# Nanobody recognition of a DUF1795 domain-containing protein

The target is a DUF1795 domain-containing protein from an unclassified Methylophilus, possibly one domain of it: MTPQITRLIYRYQGASVPPPYHRSFALTVDAERIHLIITSYDETLADVEQEPAADIMLQLTQWIQDYHLVAMPRQAIRPALSADTGAGIHSLMLYAGQQKIMDASTAKHTDSTTAILTGDVESFARQLTQCVEHYETYMHTP

The starting binder is a 114-residue nanobody: QVQLVETGGGLVQPGGSLRLSCTASGFTFSSYLMTWYRQAPGKQRELVAVIGRDGSYTNYTDSVRGRFTISRDNTKNMVYLQMNSLKPEDTAVYYCNVLLSGSWGQGTQVTVSS

This is the structural model for those sequences.
């Protein structure tokens, strides 16, 4: 028997850049669907769904481990560092049934109660988004 | 079903050492990243150390870095935590876990008397 994730929610908030180039996305994955929402600031650029491969949740579990994605404790109180808007922020939530088993982000500021997402987050995101058909089109076409 | 059994805890003086062991079963051990957590009285359980599935990747929380060493033996389905230079602040129940599991063992008590 393997430990089982039943739902993954991945979010990326892009750095502040001129509107034609700004991108953020939210990706929700379970055994029945992949749901992608892509935005540029206030504008929704994509809101699409697709059926996943039959083994998607097993594949995600393997990638989380291969890229060493781990929620590490966060030290409270680093004011003013939350004003660093020059870096994109990644966040990951994982569920096993109804239980949330991970909720972490790469945000550097310390007024968040979430854990710090560590590991090779960018490579994981690249691997994850390669299985989403419309991702490249909407993320790169102004 | 995932089963995790921690051993090796005990009472030790500050500056002393202990080696914790965890026997894992109910899953393909060599395919999973393994972790150690600890929980002191009245506190939330916290991550202490993590080791990748082939043992080449390790990481530690700052309070134990340089003092604790995580290791694994995939032929025996075992994960270990070598704890050196122990401090009263390390007093806690220690748990191993397979990453992403919602199941926990009984843990093993480590007490560092001052």
């Amino acid at each position: 028997m393997t430990p089982q994730i039943t739902r993954l929610i991945y979010r990326y908030q892009g750095a502040s850049v001129p509107p034609p180039y700004h991108r953020s996305f939210a990706l929700t994955v379970d055994a029945e669907r992949i749901h992608l929402i892509i935005t540029s600031y206030d504008e929704t650029l994509a809101d699409v769904e697709q059926e996943p491969a039959a083994d998607i949740m097993l594949q995600l579990t393997q990638w989380i481990q291969d890229y060493h994605l781990v929620a590490m404790p966060r030290q409270a109180i680093r004011p003013a560092l939350s004003a660093d808007t020059g870096a994109g922020i990644h966040s990951l939530m994982l569920y096993a049934g109804q239980q949330k088993i991970m909720d972490a982000s790469t945000a550097k500021h310390t007024d968040s109660t979430t854990a710090i997402l560590t590991g090779d987050v960018e490579s994981f995101a690249r691997q994850l988004t390669q299985c989403v058909e419309h991702y490249e089109t909407y993320m790169h076409t102004p | 079903q995932v089963q995790l059994v921690e051993t090796g805890g005990g009472l030790v003086q500050p500056g002393g050492s202990l080696r914790l062991s965890c026997t894992a079963s109910g899953f393909t051990f060599s395919s999973y990243l393994m972790t150690w957590y600890r929980q002191a009285p009245g506190k939330q359980r916290e991550l202490v150390a993590v080791i990748g599935r082939d043992g080449s990747y390790t990481n530690y929380t700052d309070s134990v870095r340089g003092r604790f060493t995580i290791s694994r033996d995939n032929t025996k389905n075992m994960v270990y935590l070598q704890m050196n230079s122990l401090k009263p602040e390390d007093t806690a129940v220690y748990y191993c876990n397979v990453l992403l599991s919602g199941s926990w063992g009984q843990g093993t008590q480590v007490t560092v008397s001052s």

The site combines the target's N-terminal loop (M1 to I5), a helix (T61 to D66), the following stretch (H68 to Q75) and strand residues including L94, I101 and M102. Numbering is sequential along each chain rather than by an antibody scheme, and edits always refer to the binder. All structures and binding outcomes here are computed, not measured. Each variant is built on the running best and compared with it.

## 1. Y32V + G52F + L99W

In CDR1, Y32 packs against target T2, P3 and Q65. G52 in CDR2 has no steady contact, and L99 in CDR3 grazes target I64, Q65 and L69. The combination is predicted to be deleterious. No reliable pose emerges, so lost aromatic packing cannot be distinguished from crowding by the two new rings.

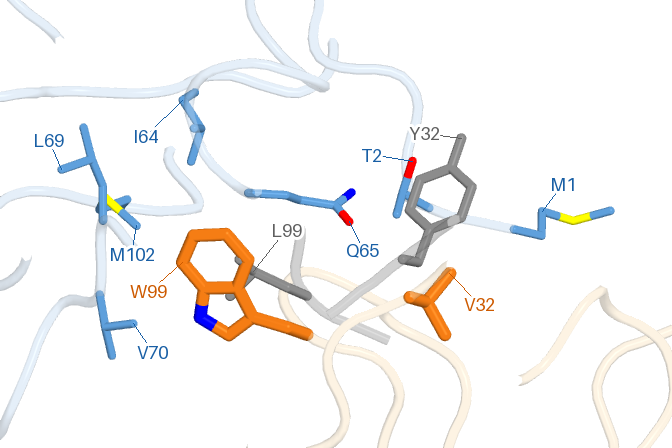
L99W and Y32V near target T2, I64, Q65 and L69, with old side chains gray, new ones orange and target residues blue. Only one of the repeated predictions is pictured each time, with dashes for its possible hydrogen bonds; the text follows the consensus of the predictions, so the two can differ.

## 2. F27Q + S31P + L100I

CDR1 residues F27 and S31 lightly touch target M1 and Q65, respectively, while L100 in CDR3 rests on target I5 and I101. These edits are expected to hurt, and the binder's placement becomes uncertain. Proline may distort CDR1, but no edit is isolated.

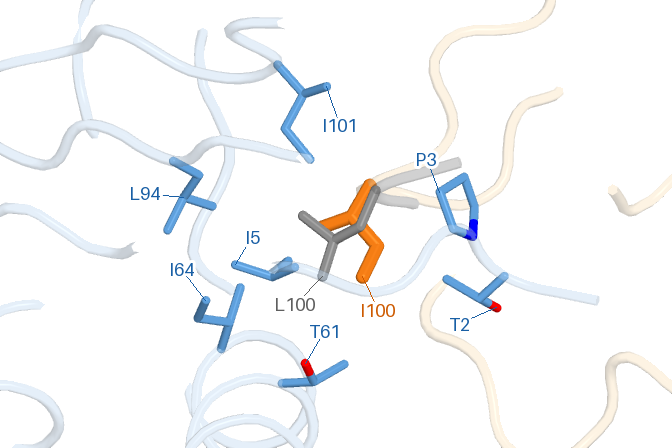
L100I beside target P3, I5 and I101.

## 3. D54S

D54 in CDR2 makes no steady target contact. Serine is predicted to be beneficial and joins the running best. It also lacks steady contacts, so any effect is presumably indirect, perhaps the removal of a negative charge next to binder R53, which pairs with target D66.

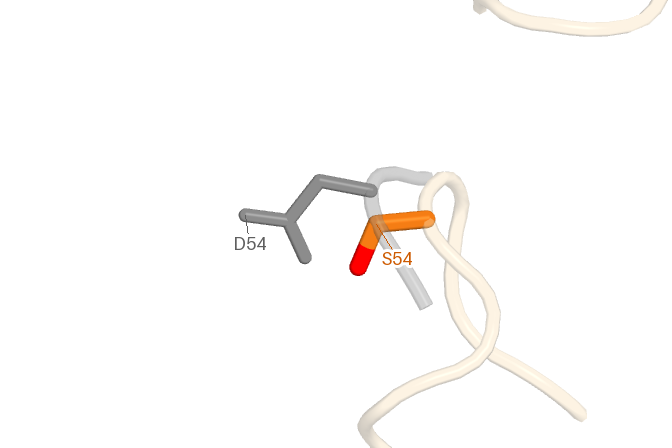
D54S, with no target residue close enough to be drawn.

## 4. L33G

L33 in CDR1 packs against target Q65 and hydrogen-bonds to it through the backbone. Glycine is predicted to weaken binding greatly, leaving no dependable pose. Although it could still form a backbone bond, it offers no side-chain packing and may loosen the loop.

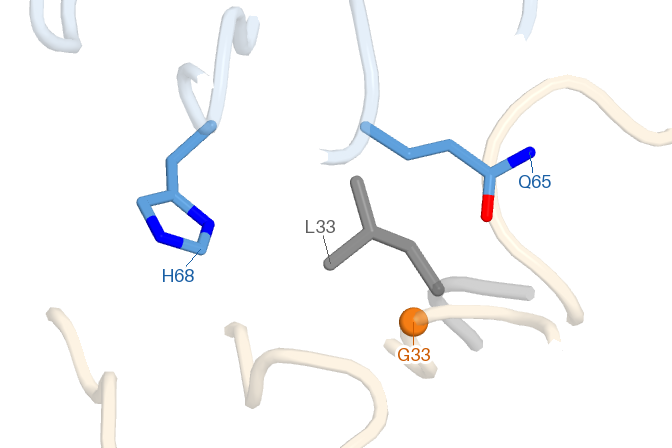
L33G beside target Q65 and H68.

## 5. Y57L

Y57 in CDR2 lies against target H68. The leucine variant is a much poorer predicted binder and cannot be placed with confidence. A flat aromatic ring probably suits the histidine better than a branched aliphatic group does.

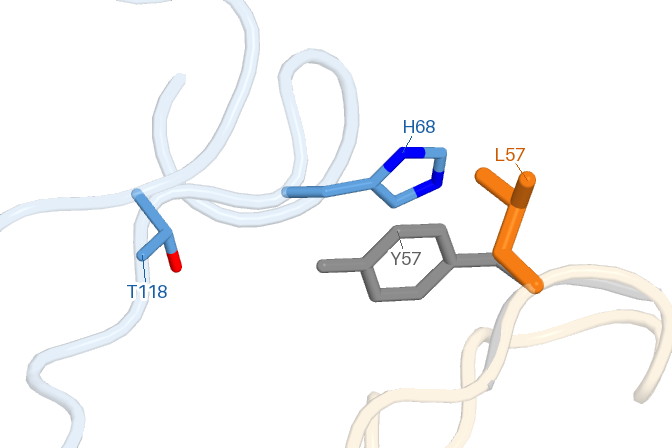
Y57L near target H68 and T118, with the variant laid onto the earlier design's pose.

## 6. Y32I

Y32 now packs on target P3 and Q65 and hydrogen-bonds to the backbone of that proline. Isoleucine is expected to hurt. It only brushes target T2 and Q65, suggesting that hydrophobicity without a ring's reach is insufficient to span the N-terminal loop and helix.

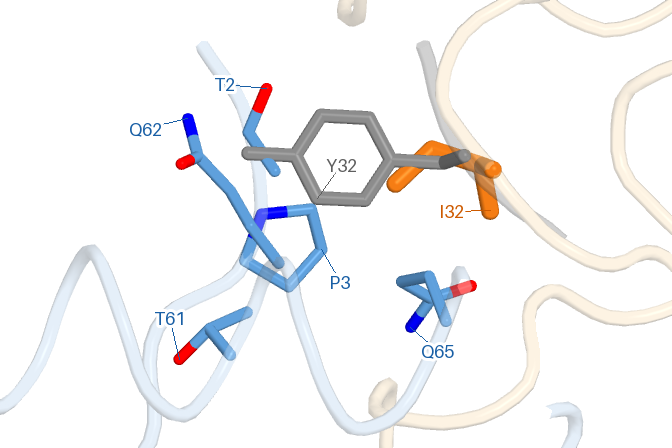
Y32I among target T2, P3 and Q65.

## 7. L100V

L100 contacts target I5, T61 and I101. Shortening it to valine is predicted to strengthen binding, and the edit is carried forward. V100 keeps target I5 and T61 and exchanges I101 for P3. It may sit more comfortably in this largely nonpolar patch, though the exchange does not clearly explain the gain.

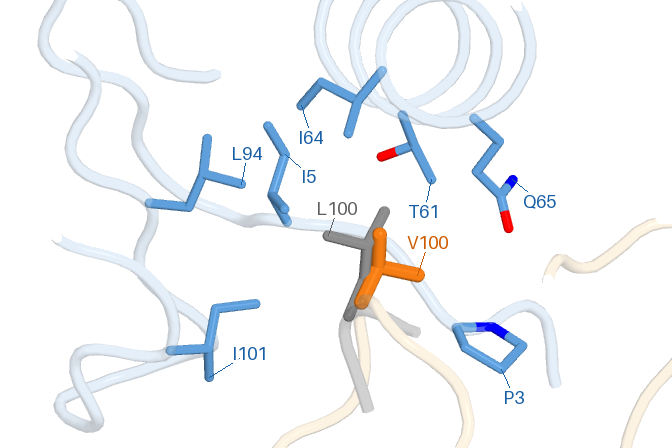
L100V among target P3, I5, T61 and I101.

## 8. L33I

L33 packs on target Q65 and H68 and retains its backbone bond to the glutamine. Its isomer is predicted to be strongly deleterious. The contacts do not explain this: I33 preserves them all, and binder Y32 even gains target T2. Branching closer to the backbone may strain the loop.

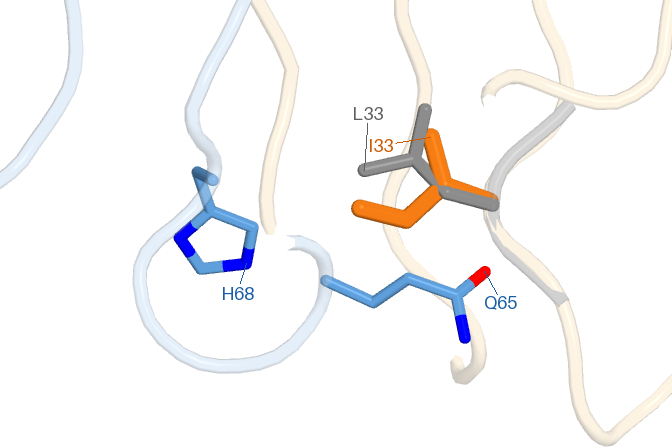
L33I beside target Q65 and H68.

## 9. Y32D + R53D + Y57T

Y32 engages target P3 and Q65, R53 forms a salt bridge with target D66, and Y57 covers target H68. Replacing all three is expected to hurt badly, and no convincing pose remains. Two rings disappear and an acid replaces the partner of target D66, plausibly adding repulsion to lost packing.

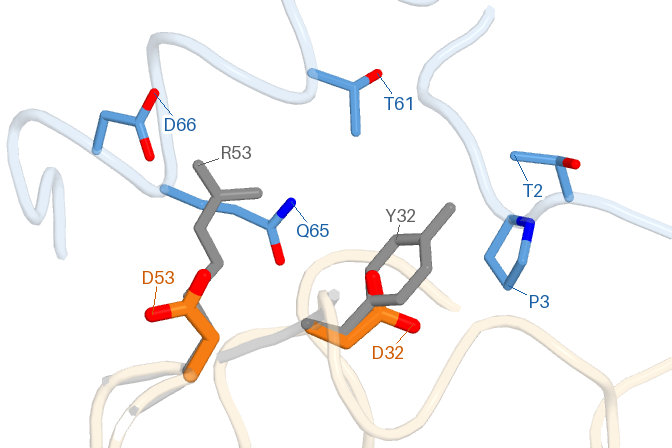
R53D and Y32D near target P3, Q65 and D66, with the variant laid onto the earlier design's pose.

## 10. Y32W

Y32 lies against target P3 and Q65, with a hydrogen bond to the proline's backbone. Tryptophan is predicted to be neutral and is not retained. The pose shifts, and W32 packs on target T61 and Q65 without that bond, while binder V100 loses target T61. Binder R53 adds packing on target Q65, and framework Y37 reaches target P73 and hydrogen-bonds to the backbone of target A71. Gains and losses apparently balance.

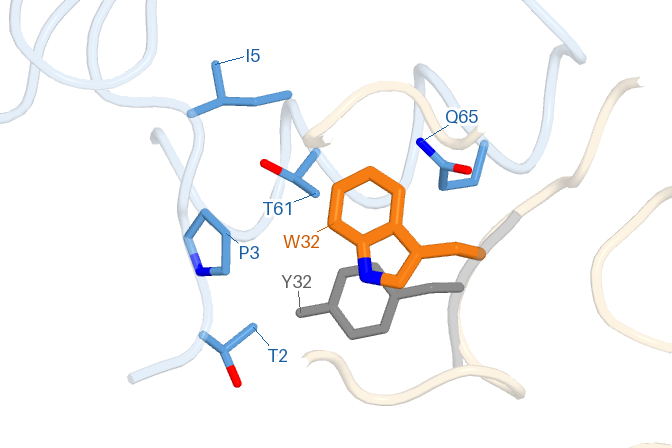
Y32W among target P3, T61 and Q65.

## 11. L33I + L99F + G102D

L33 contacts target Q65 and H68. In CDR3, L99 skims target I64, L69, V70 and I101, and G102 skims target A96, Q99 and I101. The variant is a poorer predicted binder. F99 packs on target I64, Q65 and L94, and D102 on target Q99. However, I33 loses target H68, binder Y32 loses target Q65, and binder V100 loses target T61. L33I, unfavorable alone, may mask any benefit from the others.

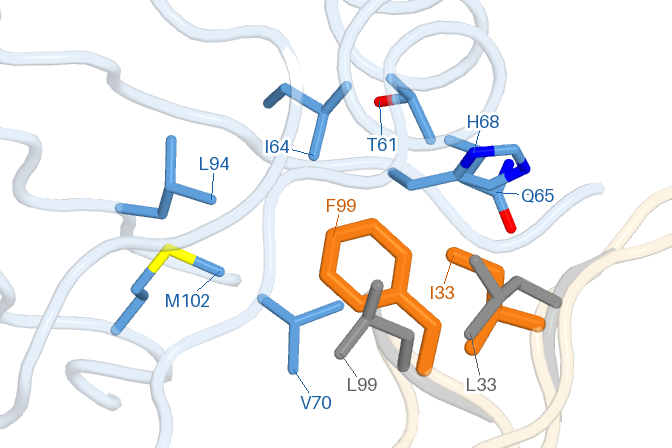
L99F and L33I near target I64, Q65, H68 and L94.

## 12. Y32W + L99F + V100L

Y32 engages target P3 and Q65, L99 only grazes the patch around target I64 and V70, and V100 contacts target P3, I5 and T61. Together the edits are predicted to strengthen binding markedly, and all enter the running best.

W32 spans target T2, P3, T61 and Q65, F99 packs on target I64, Q65, V70 and M102, and the restored L100 meets target P3, I5 and L94. Binder V2, L47 and N59 gain target M1, P73 and M72, respectively, while binder F27 loses target P3. The larger side chains probably fill the nonpolar surface jointly. Since tryptophan alone made no predicted difference and valine was previously preferred at 100, context seems to matter, and no single edit can take the credit.

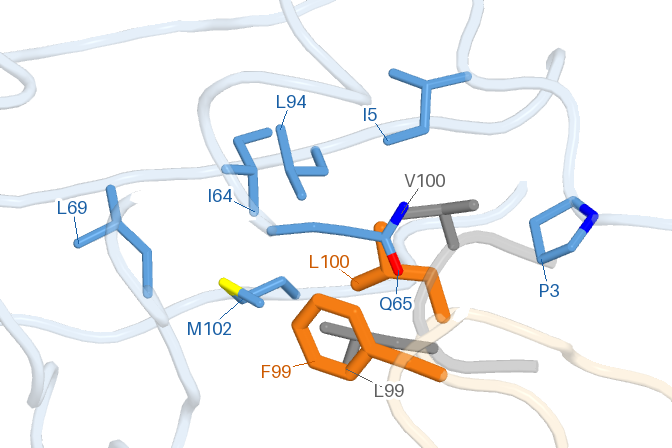
V100L and L99F among target P3, I5, I64, L94 and M102.

## 13. G52D

G52 has no persistent target contact. Aspartate is expected to make little difference, so glycine stays. D52 hydrogen-bonds to target H68, but binder L33 loses its packing on that histidine, which may cancel the gain.

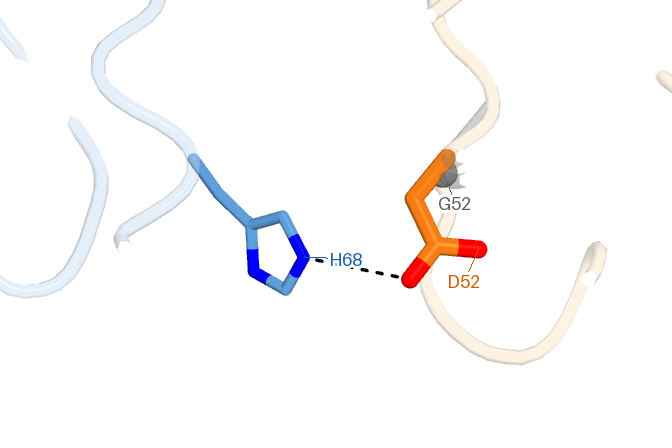
G52D beside target H68.

## 14. R53G

R53 supplies the salt bridge to target D66. Glycine is predicted to weaken binding. It makes no steady contact, and binder S31 loses a backbone hydrogen bond to target Q65. The charge pair probably helps hold neighboring CDR1 against the helix too.

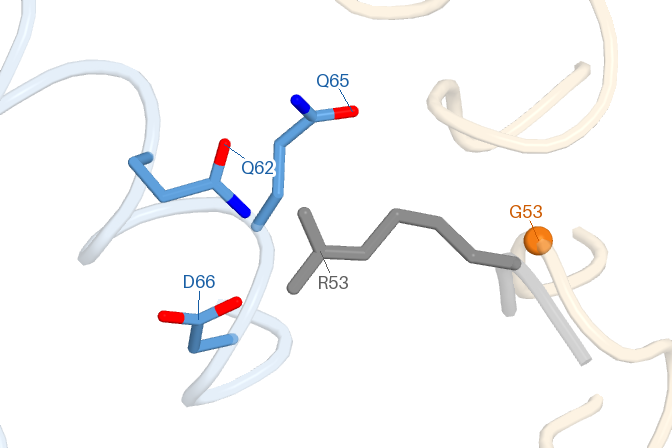
R53G near target Q62, Q65 and D66.

## 15. W32T + N59W + F99I

W32 bridges the target's N-terminal loop and helix, N59 in CDR2 touches target M72, and F99 covers target I64, Q65, V70 and M102. This variant is a far poorer predicted binder, with no trustworthy pose. Losing both rings is a plausible cause, although the bulk of W59 may contribute.

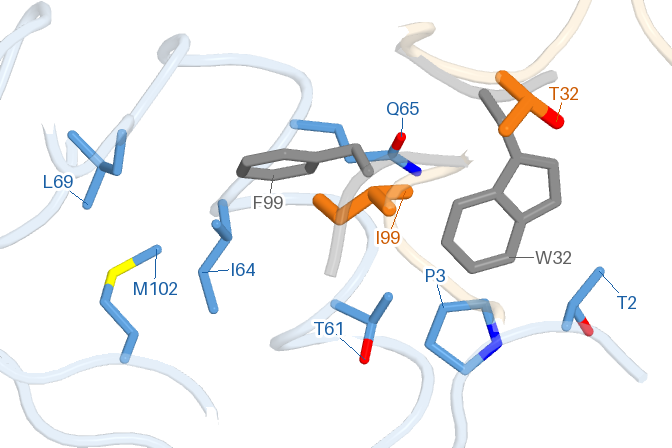
F99I and W32T near target P3, I64, Q65 and M102, with the variant laid onto the earlier design's pose.

## 16. G52D + V98G + F99L

G52 lacks a steady partner, V98 in CDR3 packs on target P3, and F99 lies across target I64, Q65, V70 and M102. The set is predicted to be highly deleterious. D52 again bonds to target H68, but G98 has no steady contact and L99 keeps only target V70. Binder S31, W32 and L47 lose their links to target Q65, T61 and P73, respectively. As G52D alone was neutral, reduced CDR3 packing is the likelier cause.

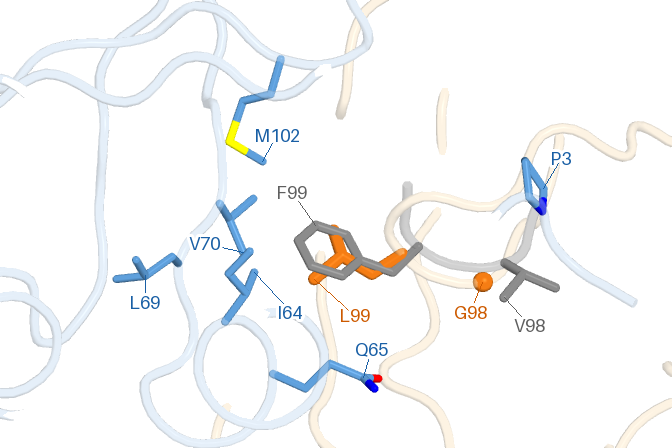
F99L and V98G near target P3, I64, V70 and M102.

## 17. F27Y + S31T + G52I

F27 packs on target T2, S31 makes a backbone hydrogen bond to target Q65, and G52 has no steady contact. These edits are expected to hurt substantially. I52 reaches target H68, but Y27 only brushes target M1 to P3 and T31 loses the bond. Binder V2, L33 and V98 also lose packing on target M1, Q65 and P3, respectively. Added bulk may unseat CDR1, though which edit is responsible remains unresolved.

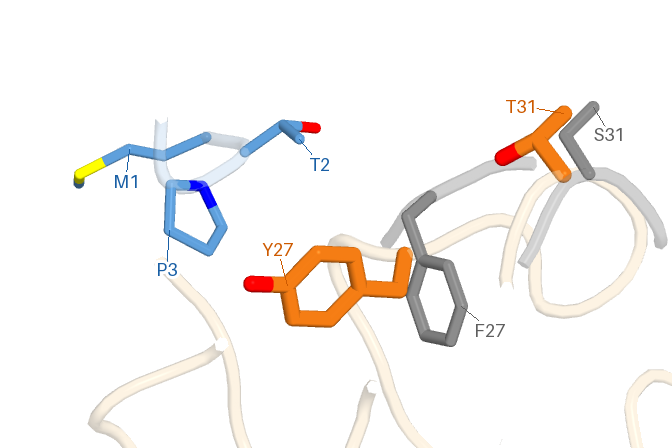
F27Y and S31T near target M1, T2 and P3.

## The final design and the target's preferences

The overall best is variant 12, which differs from the start by Y32W + D54S + L99F. It is a far better predicted binder, with a confidently modelled interface: QVQLVETGGGLVQPGGSLRLSCTASGFTFSSWLMTWYRQAPGKQRELVAVIGRSGSYTNYTDSVRGRFTISRDNTKNMVYLQMNSLKPEDTAVYYCNVFLSGSWGQGTQVTVSS

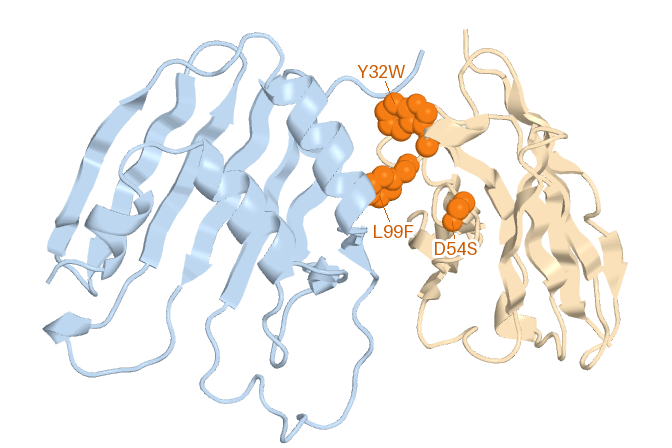
The final complex, with the target pale blue, the binder pale orange and side chains differing from the start as orange spheres.

The predictions favor an aromatic residue at binder position 32, between the target's N-terminal loop and helix, and nonpolar CDR3 side chains over target P3, I5, I64, V70, L94 and M102. The best combination tested is W32 with V98, F99 and L100. Around target Q65, D66 and H68, they favor backbone hydrogen bonds from binder positions 31 and 33, leucine specifically at 33, arginine at 53 and tyrosine at 57, with serine preferred to aspartate at 54. Framework contacts extend the interface to target M1, M72, P73 and Q75, but are not tested by any edit.

The predictions disfavor replacing the rings at 32 or 57 with aliphatic side chains, glycine or isoleucine at 33, and removing the positive charge at 53. Shrinking 98 and 99, or enlarging 27, 31 and 52, also looks unfavorable, although that evidence comes only from combined edits.